Designing a minibinder against 7-carboxy-7-deazaguanine synthase

An arginine on a strand of the target, bacterial 7-carboxy-7-deazaguanine synthase, marks this site, forming salt bridges with two glutamates of a 70-residue starting binder. Every structure and effect described here is computed, not measured.

Target: MSYIVHEIFASLQGEGIQSGRVAVFLRFAGCNLWSGREADRATARCRFCDTDFVGGERFADAETLADAVAAAWPVAETAHRLAIVTGGEPGLQLDEALIAALHRRGFAIAVETNGTVPLPPGLDWICVSPKAGNRLVVVQGNELKLVFPQDGADPAEFEALAFDHFLLQPMDGPEQQANTAAALQYCLSHPRWRLGLQLHKSLGLR

Starting binder: MYEFYNEESGEAFEVEEMTPTRFGPNYYRVIISDDGILNVVLARYDPETGMYRLLTEDGEWSSPWILREV

Folding the sequences together gives this model.
């Protein structure tokens, strides 16, 4: 089974509970077909989704891909290897063969998923980032990271799900300052929710 | 060579690889090419119509796509 990978690079994890850890980012190419909303249909018909994860390199098998991930690890020491698996939707391509190959190379594996596709067993860290209106099938894991605010995605709606950590991440863009203030105020009045910043953006990292 | 074709939109994607998935029968992981750009999609086959639906970003299923040889 081939894997289509948009990019592999080393950096620091800037988001969530794993913030500050050195990691190799494995960004899969491709995602679910664009939303099917009429405004998006015209722009997305010949394109897959509106993310930056379009196109990629083919890897013939799990061992070849795991070798590329290991080659990207930035130092000789292997004791704290972390792979962050993301992209479009990594659940489309993650499988037990790749997980085993990465584990054999000493990587702990953290996945960042939109939660619309079931995940294989054997992942070390599961972060789910729901979008408003999406059908969520990954309803348990380590971390739920909600971009905030989203019309139709009230944080209270997710609190019954079986996650250890709940993070509000202020939505980036022209309203970022107002969104950060709103997320902060929500967390101050709802202590289950932790404020999640994008550390890599303030440090100028990828 | 095979492609997915959508009669409603007129769009076509070349199919480069199509493999069974752990999600069950009639679910396929498909590597598609659009103008030389590779992507991966989940396709659900409907044996009654012989057509496929592609999983969309919101977790819903697309309009029907025809798998055809070109």
């Amino acid at each position: 089974m081939s894997y289509i990978v948009h990019e592999i690079f080393a950096s620091l994890q800037g988001e969530g509970i794993q913030s500050g850890r050195v990691a190799v980012f494995l960004r899969f190419a491709g995602c679910n077909l664009w939303s099917g909303r009429e405004a998006d249909r015209a722009t997305a018909r010949c394109r897959f989704c509106d993310t930056d994860f379009v196109g990629g390199e083919r890897f013939a098998d799990a061992e070849t891909l795991a070798d590329a991930v290991a080659a990207a690890w930035p130092v000789a020491e292997t004791a704290h290897r972390l792979a962050i698996v993301t992209g479009g939707e990594p659940g489309l391509q993650l499988d037990e063969a790749l997980i085993a190959a990465l584990h054999r190379r000493g990587f702990a594996i953290a996945v960042e998923t939109n939660g619309t596709v079931p995940l294989p067993p054997g992942l070390d860290w599961i972060c789910v980032s729901p979008k408003a209106g999406n059908r969520l099938v990954v309803v348990q894991g380590n971390e739920l990271k909600l971009v905030f605010p989203q019309d139709g995605a009230d944080p209270a709606e997710f609190e019954a799900l079986a996650f250890d950590h709940f993070l509000l991440q202020p939505m980036d863009g022209p309203e970022q300052q107002a969104n950060t203030a709103a997320a902060l105020q929500y967390c101050l009045s709802h202590p289950r929710w932790r404020l999640g910043l994008q550390l890599h953006k303030s440090l100028g990292l990828r | 060579m095979y492609e997915f074709y959508n009669e409603e939109s007129g769009e076509a994607f070349e199919v480069e690889e199509m493999t069974p998935t752990r999600f069950g029968p009639n679910y396929y992981r498909v590597i598609i090419s659009d103008d030389g750009i590779l992507n991966v999609v989940l396709a659900r086959y409907d044996p009654e119509t012989g057509m496929y639906r592609l999983l969309t970003e919101d977790g819903e299923w697309s309009s029907p796509w025809i798998l055809r040889e070109v």

Each mutant carries substitutions in the binder and is compared with the template, the best design so far.

Mutant 1. Q: Do R to N at position 29 and N to T at 39 strengthen binding? A: No, predicted binding stays roughly level. On the binder's third strand, N29 replaces arginine's contacts with target M1, S2 and Q93 with a hydrogen bond to the L92 backbone. On its fourth, T39 still touches target F48 but loses the bond to G30. The template stays.

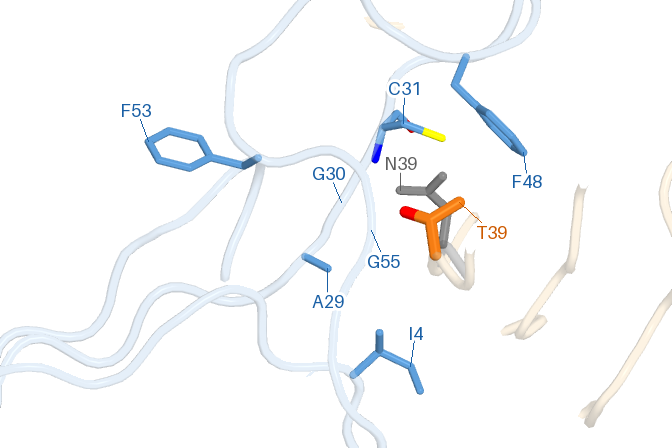
N to T at 39 near target G30 and F48, with the old side chain gray, the new orange and the target blue. Dashes in these pictures mark polar contacts in a single prediction; the discussion ignores those that don't recur across predictions.

Mutant 2. Q: How does R to N at 22, with I to L at 37, fare? A: About equally in the prediction, so the template stands. Loop residue N22 gives up arginine's hold on target P118, L119 and P120, while L37 rests against target V54 as isoleucine does. The contacts do not explain why the loss is tolerated.

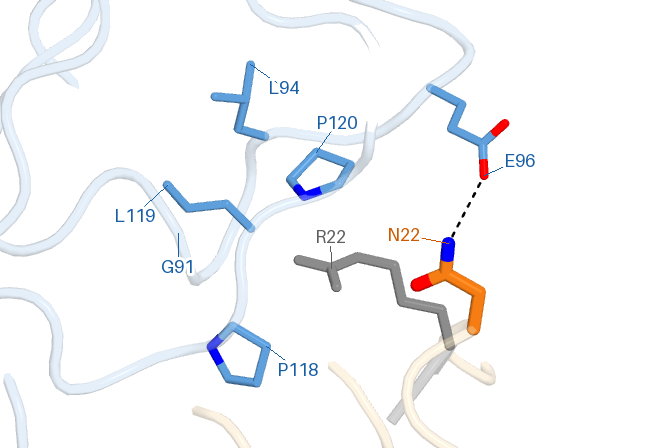
R to N at 22 beside target E96 and P118 to P120.

Mutant 3. Q: Say we introduce E to F at 11 and R to S at 22. Gain, loss or no real change? A: No real predicted change, and neither is kept. F11 gives the binder's second strand new packing against target W34 and R41, while S22 lets go of the proline loop. The two may offset each other.

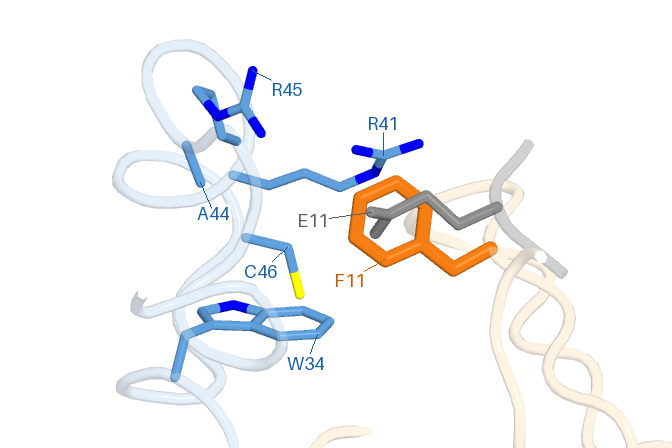
E to F at 11 near target W34 and R41.

Mutant 4. Q: Do I to A at 32 and E to Q at 57 tighten the binder's hold? A: No, the modelled hold is similar, and the template remains. A32 loses target F48. Uncharged Q57, in a loop, loses the salt bridge to target K131 and contacts with L33 and W34, but touches N32. The lost contacts seem dispensable.

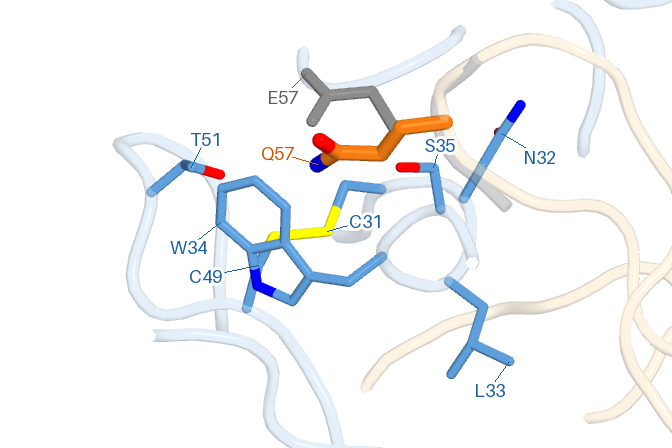
E to Q at 57 near target N32, L33 and W34.

Mutant 5. Q: How does L to F at 38, with T to S at 56, compare? A: It is predicted to fare about equally and is set aside. F38 keeps target I4, reaches R58 and bonds backbone to backbone with G56. S56 largely releases target N32 to S35. The binder shifts position, apparently trading one set of contacts for another.

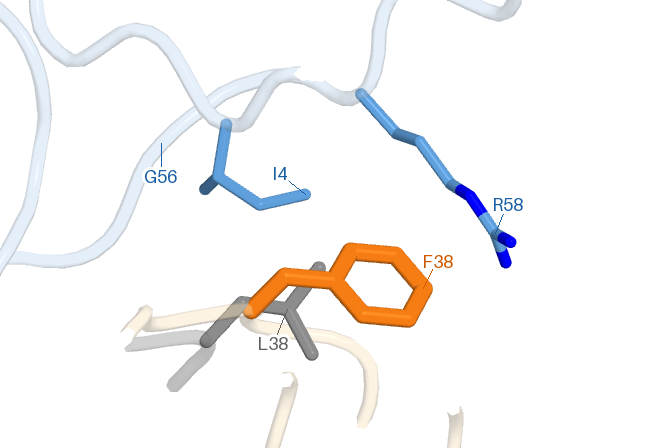
L to F at 38 among target I4, G56 and R58.

Mutant 6. Q: Suppose we make T to V at 19 and E to D at 60. Gain, loss or neither? A: Neither, by prediction, so nothing carries forward. V19 settles against target M1, which threonine only grazes, and the shorter D60 loses a faint contact with target R135. Both changes look peripheral.

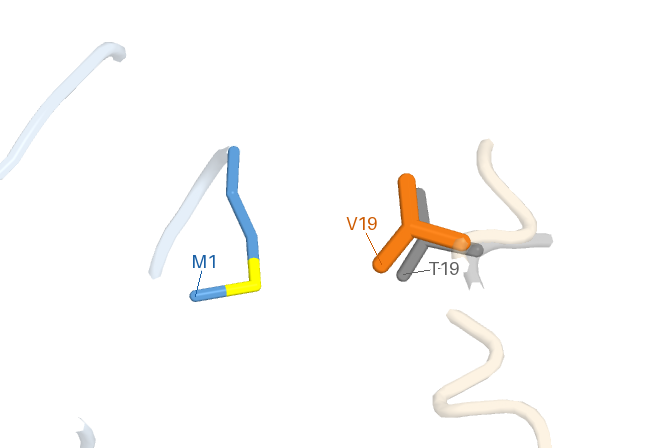
T to V at 19 beside target M1.

Mutant 7. Q: Do E to F at 57 and W to E at 61 strengthen binding? A: Yes, predicted binding strengthens, and this becomes the template. F57 lies against target L33 and N134, giving up glutamate's salt bridge. Position 61 has no lasting contact either way. Elsewhere, binder L38 gains a backbone bond to target G56, and binder N39 and F23 reach target V54 and L92, respectively. This reseating may explain the gain, but neither substitution is tested alone.

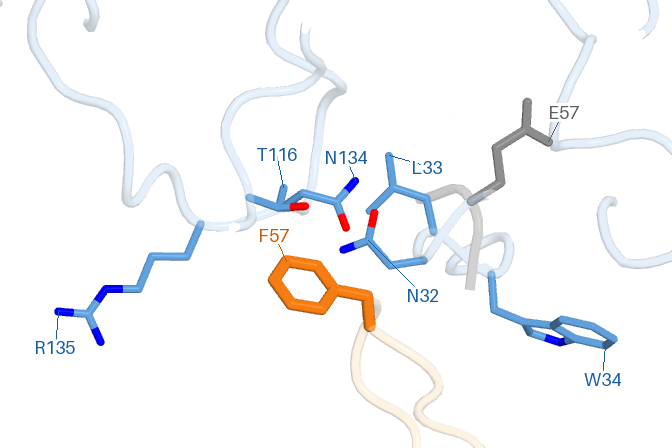
E to F at 57 near target L33 and N134, with the old binder laid onto the new pose.

Mutant 8. Q: How does F to Y at 57, with D to L at 58, fare? A: About equally in the model, leaving the template unchanged. Y57 leaves target L33 and N134 for R45, and neither residue at 58 engages the target consistently. The ring at 57 apparently needs no particular partner.

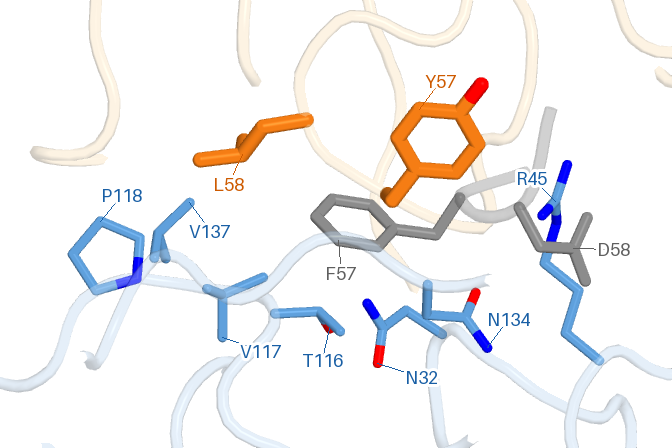
F to Y at 57 and D to L at 58 near target R45 and N134, with the old binder laid onto the new pose.

Mutant 9. Q: Say we engineer R to A at 22 and V to A at 41. Gain, loss or no real change? A: A predicted loss, so both are dropped. A22 abandons target P118 to P120, A41 only brushes target L92, and binder F23 loses L92. Since earlier mutants tolerate losing R22, the smaller strand residue at 41 or the newer template may matter.

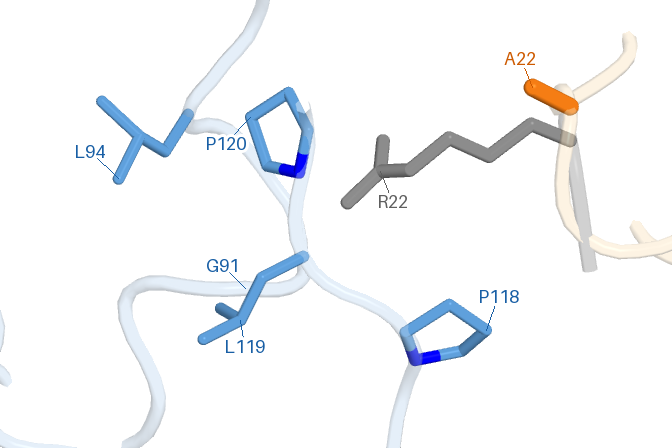
R to A at 22 facing target P118, L119 and P120.

Mutant 10. Q: Do R to E at 29 and T to R at 56 improve the grip? A: No, predicted binding is much weaker, and the template stays. E29 loses arginine's hydrogen bonds to target Q93 and the S2 and L92 backbones, plausibly because a carboxylate cannot donate them. R56 finds no stable partner. The binder shifts, breaking its E16 salt bridge to target R58 and its V40 backbone bond to target A29.

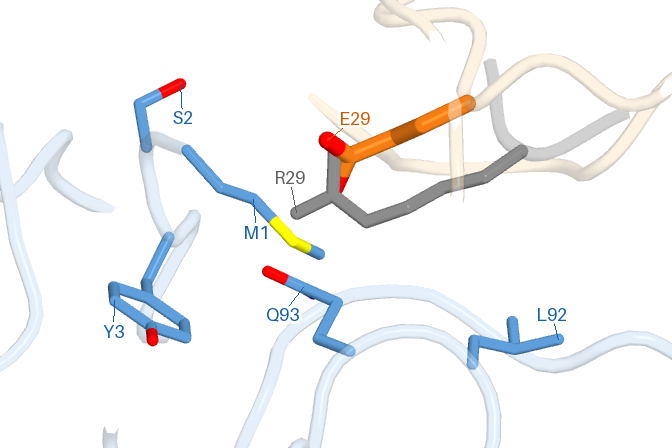
R to E at 29 near target S2, L92 and Q93.

Mutant 11. Q: How does I to L at 31, with E to P at 60, compare? A: It is expected to fare about equally and is not adopted. L31 covers target I4 as isoleucine does, a like-for-like hydrophobic exchange, and position 60 remains unengaged. Binder R22 and F57 shed some contacts at little apparent cost.

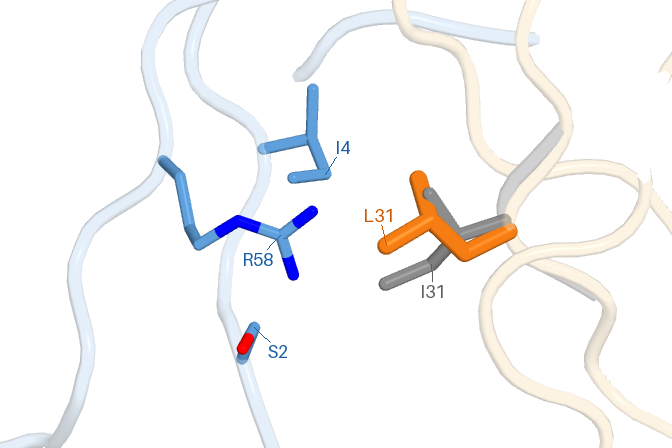
I to L at 31 against target I4.

Mutant 12. Q: Take N to L at 39 and V to R at 40. Gain, loss or neither? A: A large predicted loss, and neither is kept. L39 moves from target V54 to A29 and G30 and cannot make asparagine's hydrogen bond to the G55 backbone. R40 adds bonds to target S2 and C31 but leaves I4, bringing charge to a largely hydrophobic spot. Binder E17 also loses its salt bridge to target R58. Either substitution could be responsible.

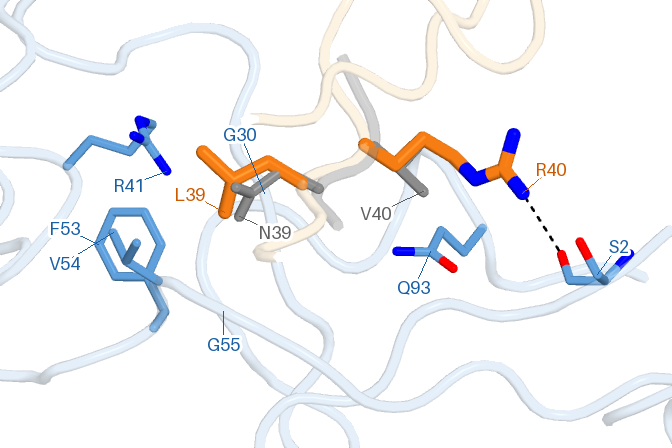
V to R at 40 and N to L at 39 near target S2, G30, G55 and Q93.

Mutant 13. Q: Do T to D at 19 and R to F at 22 strengthen binding? A: Yes, modelled binding strengthens, making this the template. F22 trades arginine's hydrogen bond for packing across target P118, L119 and P120, a nonpolar stretch that plausibly suits an aromatic ring. D19 only skims target M1, and binder E17 regains a bond to the target S2 backbone. The ring is the likelier contributor, though it is not isolated.

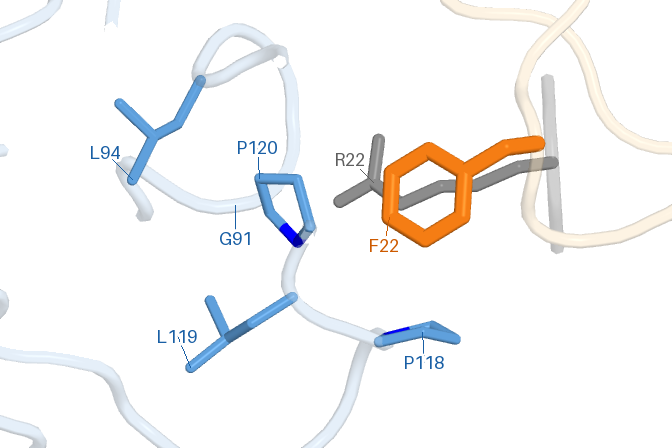
R to F at 22 against target P118, L119 and P120.

Mutant 14. Q: How does R to L at 29, with I to V at 31, fare? A: Far worse in the prediction, so the template holds. L29 touches target M1 and L92 but cannot hydrogen-bond to the S2 and L92 backbones, while V31 retains target I4. Binder V40 loses its bond to target A29, and binder E11 its salt bridge to target R37. Packing alone seems insufficient at 29.

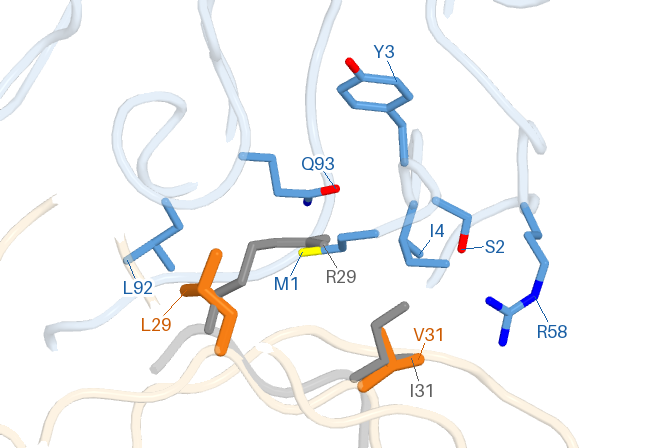
R to L at 29 and I to V at 31 near target M1, I4 and L92.

Mutant 15. Q: Say we make R to Q at 29 and L to I at 42. Gain, loss or no real change? A: A predicted loss, and both are discarded. Q29 keeps target M1 and the L92 bond but misses S2. I42 meets target L92 as leucine does. Arginine's double bridge may matter in this template, although the starting design tolerates N29 alongside T39.

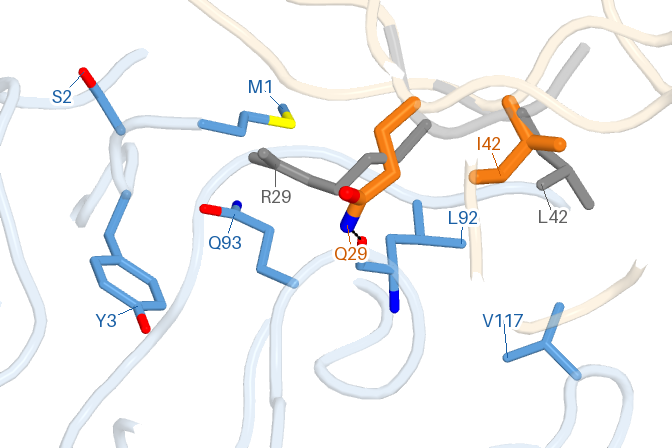
R to Q at 29 and L to I at 42 near target S2 and L92.

Mutant 16. Q: Do N to A at 39 and G to Q at 59 tighten binding? A: No, computed binding weakens, and the template stays. A39 touches target A29 but loses G30, V54 and the G55 hydrogen bond. Loop residue Q59 makes no lasting contact. The missing amide is a plausible cause, though replacing glycine could also constrain the loop.

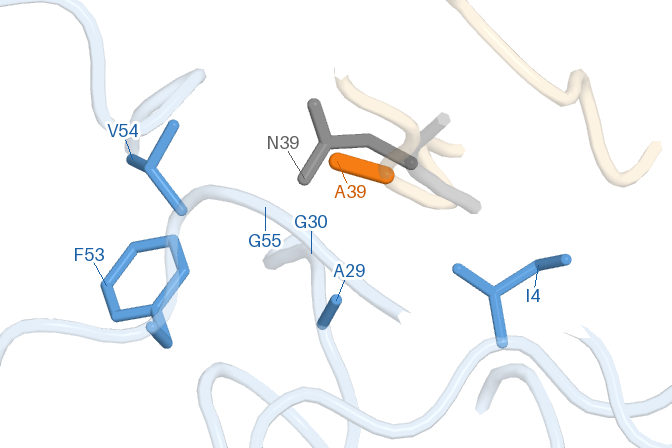
N to A at 39 near target A29, G30 and G55.

Mutant 17. Q: How does F to Y at 23, with N to K at 39, compare? A: It is predicted to fare far worse and is dropped. Y23 keeps target V117 and P118 and adds a bond to the G91 backbone. K39 leaves target G30, V54 and G55, merely grazing S35 and R37. Binder R29, L38 and V40 each lose a bond to target backbone, suggesting that long, charged lysine unseats the strand.

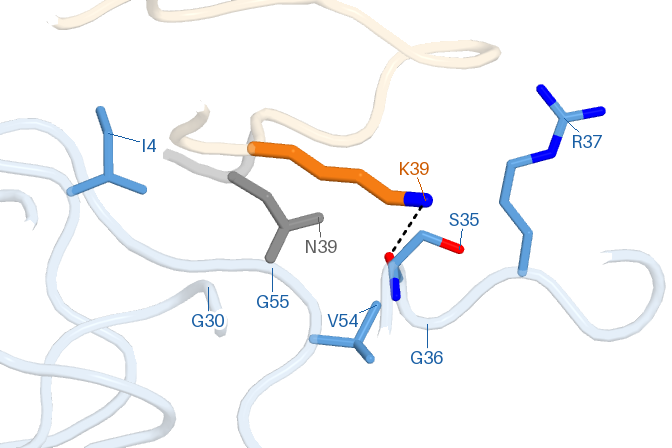
N to K at 39 near target S35, R37 and G55.

Mutant 13 is the best overall, with a confidently modelled interface and far better predicted binding than the start. It carries T to D at 19, R to F at 22, E to F at 57 and W to E at 61.

Final binder: MYEFYNEESGEAFEVEEMDPTFFGPNYYRVIISDDGILNVVLARYDPETGMYRLLTFDGEESSPWILREV

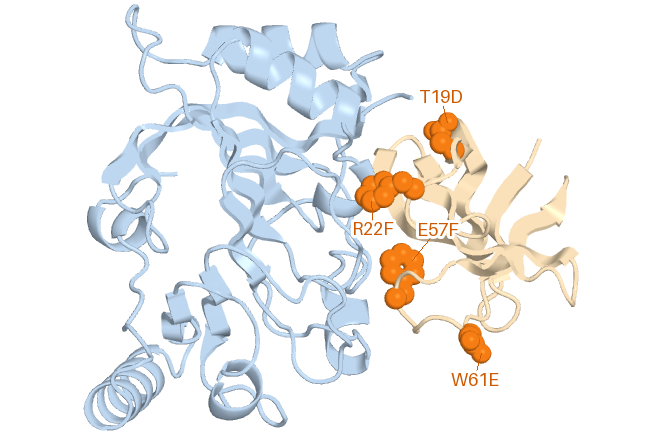
The final complex, target pale blue and binder pale orange, with side chains that differ from the start as orange spheres.

For this target, the predictions favor a binder strand that pairs its backbone with target G56 and A29 through positions 38 and 40, with a compact polar residue at 39, where asparagine bonds to target G55. They favor arginine at 29 for the target S2 and L92 backbones, aromatic rings at 22 and 23 over target V117 to P120, and hydrophobic residues at 31, 38, 40 and 42 against target I4 and L92. Glutamates at 11, 16 and 17 complement target R37 and R58. With the caution that substitutions always come in pairs, the predictions argue against E, L or Q at 29, L, A or K at 39, and R at 40.